The target was [ribosomal protein bS18]-alanine N-acetyltransferase, an enzyme that acetylates the N-terminus of bS18. The site covered a stretch of sheet with mixed hydrophobic and charged side chains, plus a neighbouring helix and loops.

Target sequence: MTLDDVPAVNALEQKLFPVDAWPLQMFFDELSQPETRRYLVAESSDGIVGYAGLMCIEPIADVQTIAVVPEYEGQGIGSTLLTGLIEEARRRRAADVLLEVRADNPRAQQLYVRFGFEQIHIRPRYYRDGVDALIMRLQLAANPEEGPQP

Starting binder, a 93-residue helical miniprotein: NRMMQGSIERYLAYVRYAYGRIKGMLDKIIENYPEIDPELLEKIKELFKEFKKLKEELEKKFDDEKLKEFIALYKQLFRLLNQYFLKVEEAQQ

All structures and outcomes here were predicted by computation, and none was measured in an experiment. Each round mutated the working design, meaning the best binder up to that point. Residues belong to the binder unless marked as the target's.

## Round 1: R21F and Q76E

R21, on helix 1, formed a salt bridge with target E30 and a hydrogen bond with target Q64, though it sat near the positive target R37. Q76, on helix 3, hydrogen-bonded to target R123 and lay against target Y126. Compared with the start, the variant ranked far lower for predicted binding and was dropped. No reliable pose emerged. Phenylalanine cannot replace arginine's polar bonds, but either mutation could have been responsible.

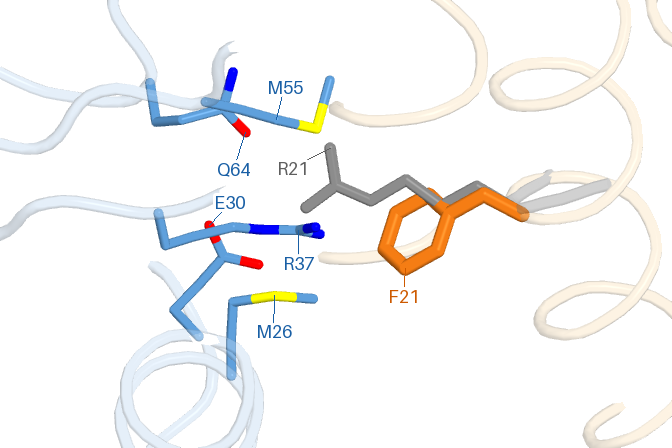
R21F is overlaid on the earlier pose near target E30, R37 and Q64, with the old side chain gray, the new one orange and target residues blue. Throughout, dashed lines are the polar contacts of just the one model drawn; the text counts only contacts that most of the models share.

## Round 2: R2D and A72D

R2, in the N-terminal loop, had no lasting contact, while A72 on helix 3 rested against target H121. Predicted binding deteriorated, so the start was retained. The variant could not be placed confidently, but a charged group may have been hard to accommodate where alanine had fitted.

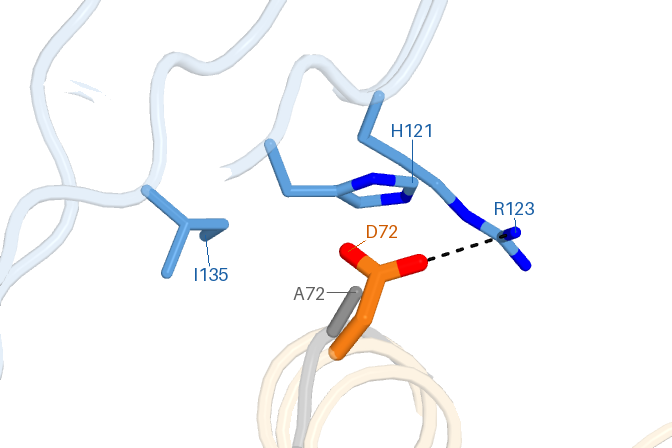
A72D is shown with target H121, R123 and I135.

## Round 3: Y11F and L73D

Y11, on helix 1, covered target P59 and I60 and hydrogen-bonded to target D96. L73, on helix 3, only grazed target R123. The result was modelled as a far looser binder, with no dependable pose, and was set aside. Y11F removed a bonding hydroxyl, while L73D may have disturbed the binder's own helical packing.

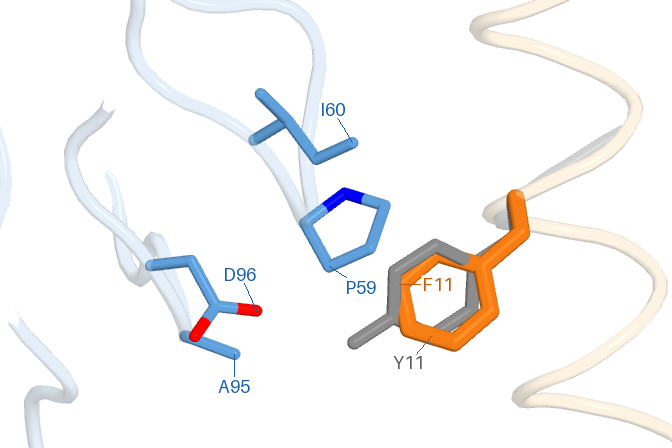
Y11F is overlaid on the earlier pose beside target P59, I60 and D96.

## Round 4: Y17W and Q76D

Y17, on helix 1, hydrogen-bonded to target Q33 and R37 and packed against target M55 and I57. Q76 engaged target R123 and Y126. The mutations greatly weakened predicted binding and were not kept. The pose was uncertain, but tryptophan is bulkier and lacks tyrosine's hydroxyl. An acid at 76 had also now accompanied two large losses, although never alone.

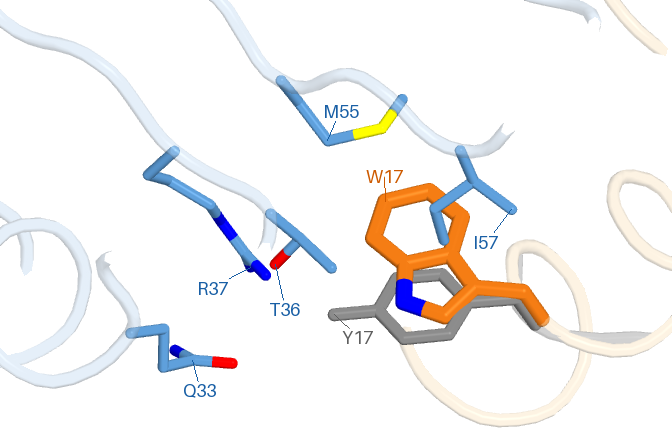
Y17W is shown among target Q33, R37, M55 and I57.

## Round 5: K75R and F78K

On helix 3, K75 formed salt bridges with target D62 and E100, and F78 lay against target W22 and M26. Computed binding deteriorated sharply, leaving the start in place. Both new side chains were positive and near an acidic patch, so charge offered no obvious explanation, and there was no trustworthy pose to consult.

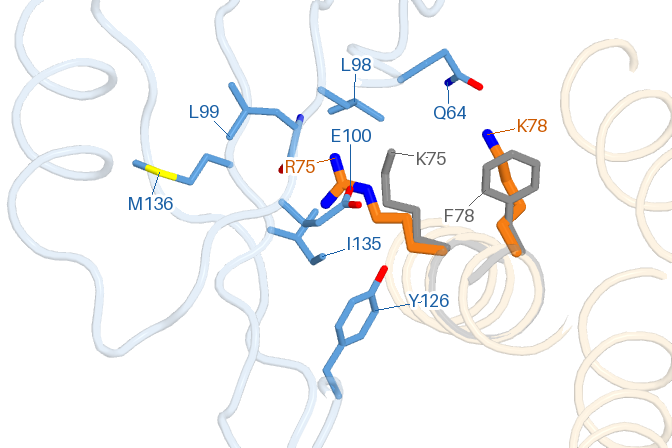
K75R and F78K are overlaid on the earlier pose near target Q64, L98, E100 and Y126.

## Round 6: E50K and L86P

E50, on helix 2, brushed target R123, and L86, on helix 3, contacted target A21 and P23. Predicted affinity went down, and the pair was discarded. The binding geometry was unresolved. Proline may have distorted the helix, and lysine may have been repelled by the target arginine.

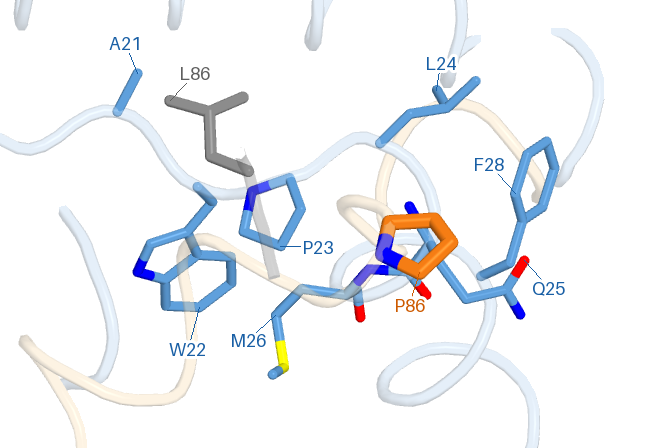
L86P is overlaid on the earlier pose beside target A21, W22 and P23.

## Round 7: K68I and K75F

K68, on helix 3, leaned on target I120. K75 paired with target D62 and E100 and also contacted target Y126. Benchmarked against the start, this variant ranked far higher for predicted binding and became the working design.

I68 packed against target I120 and H121. F75 settled among target D62, L98, L99, E100 and I135 and kept the backbone hydrogen bond to target Y126, while Y11 lost its bond to target D96. Despite its acids, the pocket at 75 was partly hydrophobic, and filling it may have been worth more than salt bridges that required stripping water from a lysine. Neither mutation was tested separately.

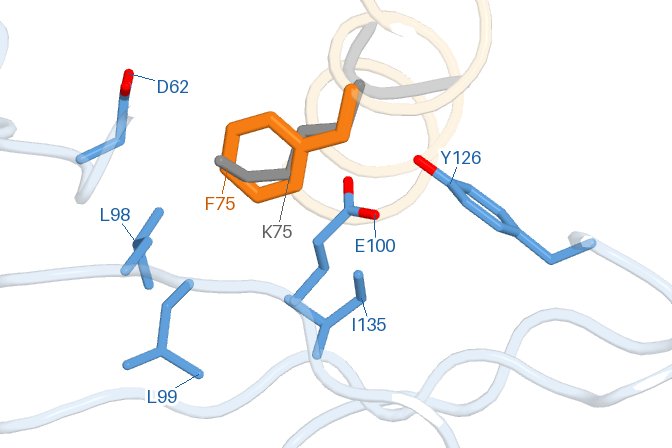
K75F is shown among target D62, L98, L99, E100, Y126 and I135.

## Round 8: R10Q and Q76I

R10, on helix 1, formed a salt bridge with target E58 and touched target P59. Q76 hydrogen-bonded to target R123 and Y126. Binding was predicted to persist about unchanged, so the working design stayed. Q10 hydrogen-bonded to target E58, and I76 packed against target R123 and Y126. Either the original polar interactions were replaceable or opposing effects cancelled.

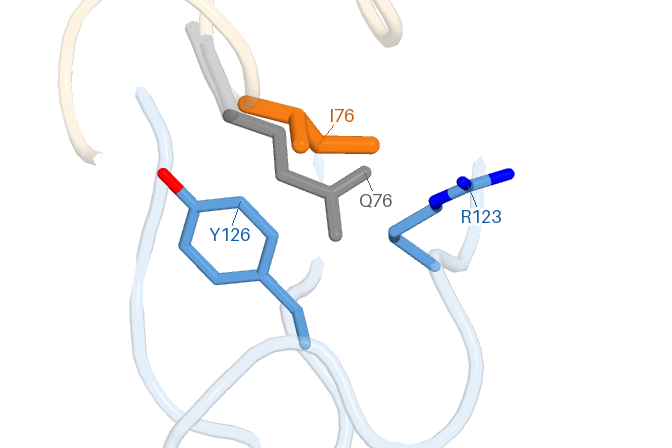
Q76I is shown with target R123 and Y126.

## Round 9: M4F and F78R

M4, in the N-terminal loop, had no consistent partner, and F78 contacted target W22 and M26. The resulting binder was modelled as tighter than the working design and replaced it.

F4 lay against target D96. R78 formed a salt bridge with target D62 and a hydrogen bond with target Q64, while Y14 gave up its bond to target D62. N82 picked up target M26, and M3 gained a backbone hydrogen bond to target R137. Arginine's reach plausibly let it satisfy an acid that had lost its lysine partner in round 7.

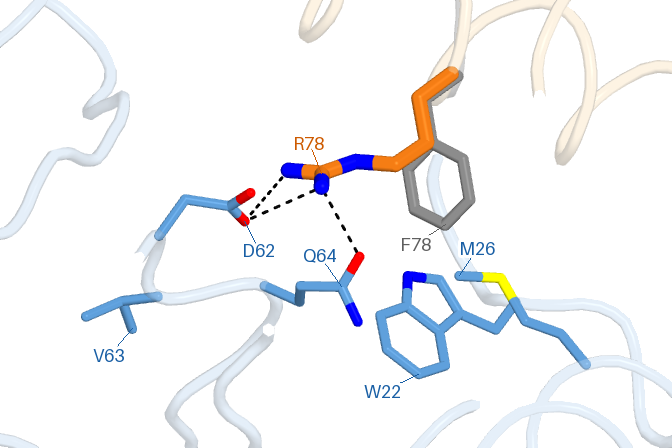
F78R is shown with target W22, M26, D62 and Q64.

## Round 10: F4W and R78F

F4 rested on target D96, and R78 bonded to target D62 and Q64. These mutations weakened predicted binding and were dropped. W4 spread over target D96, L98 and R137, while F78 returned to target W22 and M26. The broader loop contact apparently did not make up for losing arginine's polar bonds, although contacts elsewhere, including a salt bridge from E50 to target R123, also disappeared.

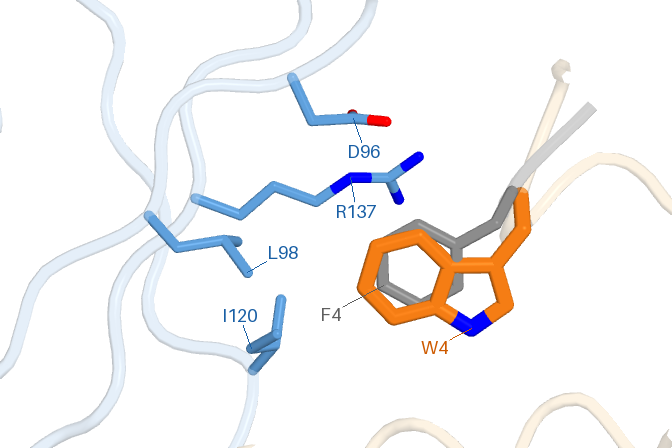
F4W is shown with target D96, L98, I120 and R137.

## Round 11: F4K and I71L

F4 contacted target D96, and I71, on helix 3, sat against target L98. Modelled binding deteriorated, and neither mutation was kept. L71 still touched target L98 and added target I60, but K4 found no stable partner and M3 let go of target R137. A loosened N-terminal loop seemed the likelier cause, though this was not isolated.

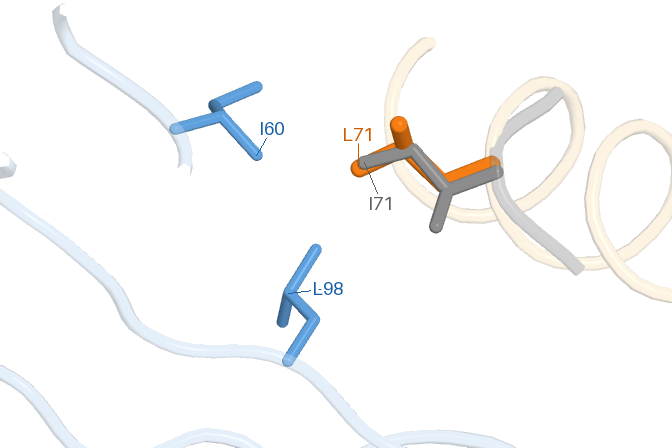
I71L is shown with target I60 and L98.

## Round 12: R78Y and K87D

R78 bonded to target D62 and Q64, while K87, late in helix 3, sat near the like-charged target R128. Expected affinity fell, so the working design stood. Y78 contacted only target M26, and D87 hardly reached target R128. Relieving that repulsion probably counted for less than the lost salt bridge, consistent with round 10.

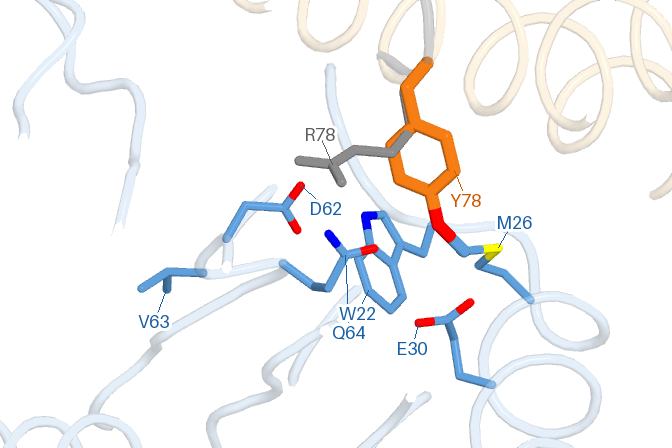
R78Y is shown with target W22, M26, D62 and Q64.

## Round 13: R79F and E89Y

On helix 3, R79 formed salt bridges with target D20 and E100 and lay along target Y126 and Y127. E89 hydrogen-bonded to the backbone of target L24 and Q25. Against the working design, the variant ranked lower for computed binding and was set aside. F79 preserved the packing without the salt bridges, and Y89 merely skimmed target L24. Both rings had replaced polar interactions, and either loss could have mattered.

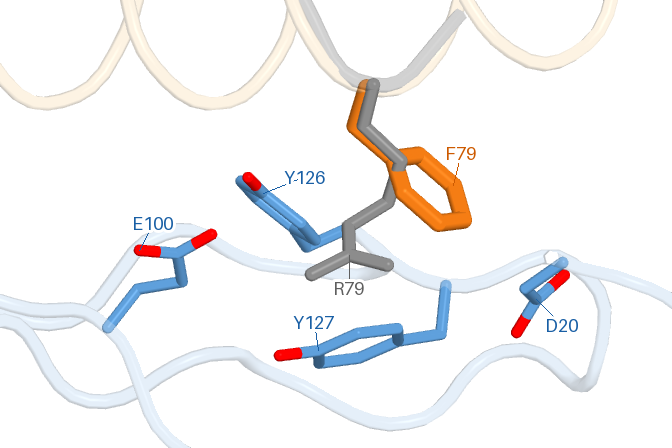
R79F is shown with target D20, E100, Y126 and Y127.

## Round 14: A72L and R79D

A72 now touched target I135, and R79 paired with target D20 and E100. Binding was predicted to deteriorate greatly, and the pair was discarded. L72 contacted target H121 and I135. D79 hydrogen-bonded to target Y126 but put a negative charge beside target E100. Turning attraction into repulsion was the likely problem, although leucine's bulk could have contributed.

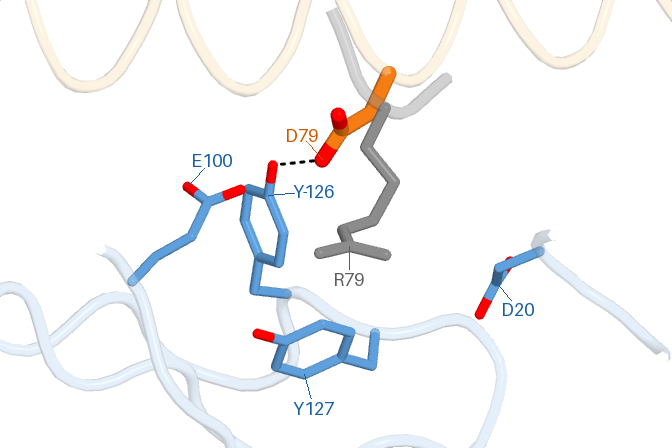
R79D is shown with target D20, E100, Y126 and Y127.

## Round 15: Y11M and E50H

Y11 covered target P59 and I60, and E50 formed a salt bridge with target R123. The variant was predicted to be a looser binder and was not carried forward. M11 kept the same packing partners, whereas H50 made no lasting contact. The missing salt bridge may have mattered, but flexible methionine may also have fitted less well than a ring. The contacts did not settle it.

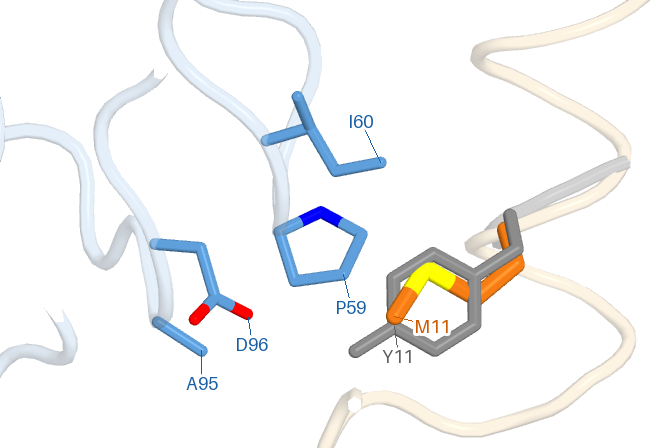
Y11M is shown with target P59, I60 and D96.

## Round 16: Q5F and R10G

Q5, in the N-terminal loop, had no regular contact, while R10 paired with target E58 and touched target P59. Together, the mutations strengthened predicted binding, giving a new working design.

F5 packed against target Q139 and A142, G10 only grazed target E58 and P59, and Y11 regained its hydrogen bond to target D96. The added loop packing plausibly helped. The salt bridges from R10 and E50 both vanished, suggesting that neither was essential.

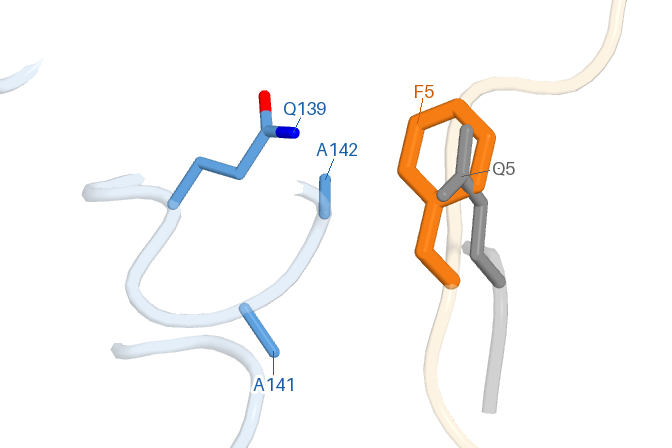
Q5F is shown with target Q139, A141 and A142.

## Round 17: R79P and N82E

R79 paired with target D20 and lay along target Y126 and Y127. N82, a helical turn away, contacted target P23 and M26. Predicted binding deteriorated severely, and the working design was retained. P79 touched only target Y126, while E82 kept target M26 and hydrogen-bonded to target W22. Losing the salt bridge and placing proline within helix 3 probably outweighed that new bond.

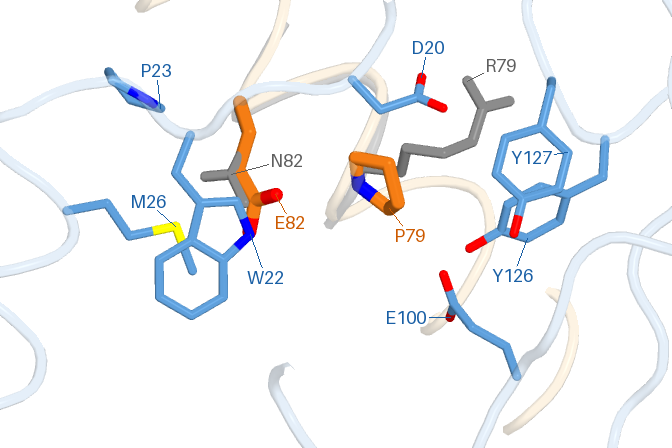
R79P and N82E are shown with target D20, W22, P23, M26 and Y126.

## What the predictions favored

The best design came from round 16. It carried M4F, Q5F, R10G, K68I, K75F and F78R, ranked far above the start for predicted binding, and had a confidently modelled interface.

Final sequence: NRMFFGSIEGYLAYVRYAYGRIKGMLDKIIENYPEIDPELLEKIKELFKEFKKLKEELEKKFDDEKLIEFIALYFQLRRLLNQYFLKVEEAQQ

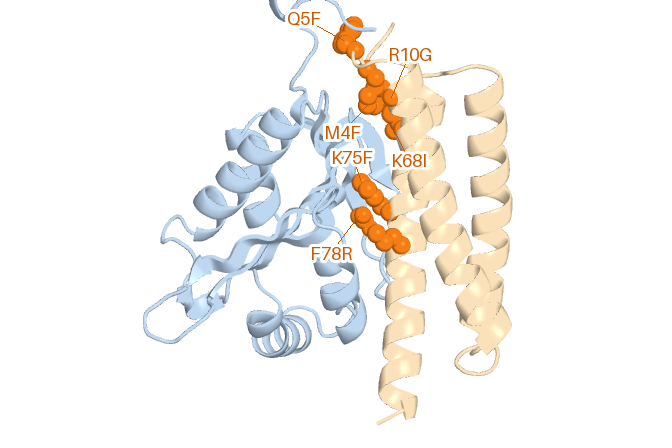
The final complex is shown with the target pale blue, the binder pale orange and side chains that differ from the start as orange spheres.

Because mutations came in pairs, single-position preferences remained inferences. Helix 3 carried much of the interface, and the predictions favored hydrophobic residues where it crossed the sheet: isoleucine at 68 against target I120 and H121, and phenylalanine at 75 against target L98, L99 and I135. Further along they favored arginines, at 78 for target D62 and Q64 and at 79 for target D20, Y126 and Y127. In the N-terminal loop, phenylalanines at 4 and 5 extended the packing to target D96, R137, Q139 and A142.

The favored design also kept Y11, Y14 and Y17 over target M55, I57 and I60, R21 opposite target E30, and L86 and E89 around target P23 and L24. The salt bridges from positions 10 and 50 appeared dispensable.

The predictions disfavored variants with proline in helix 3, acids at 72, 73, 76 or 79, lysine at 4, or aromatic rings in place of the charged residues at 21, 78, 79 and 89.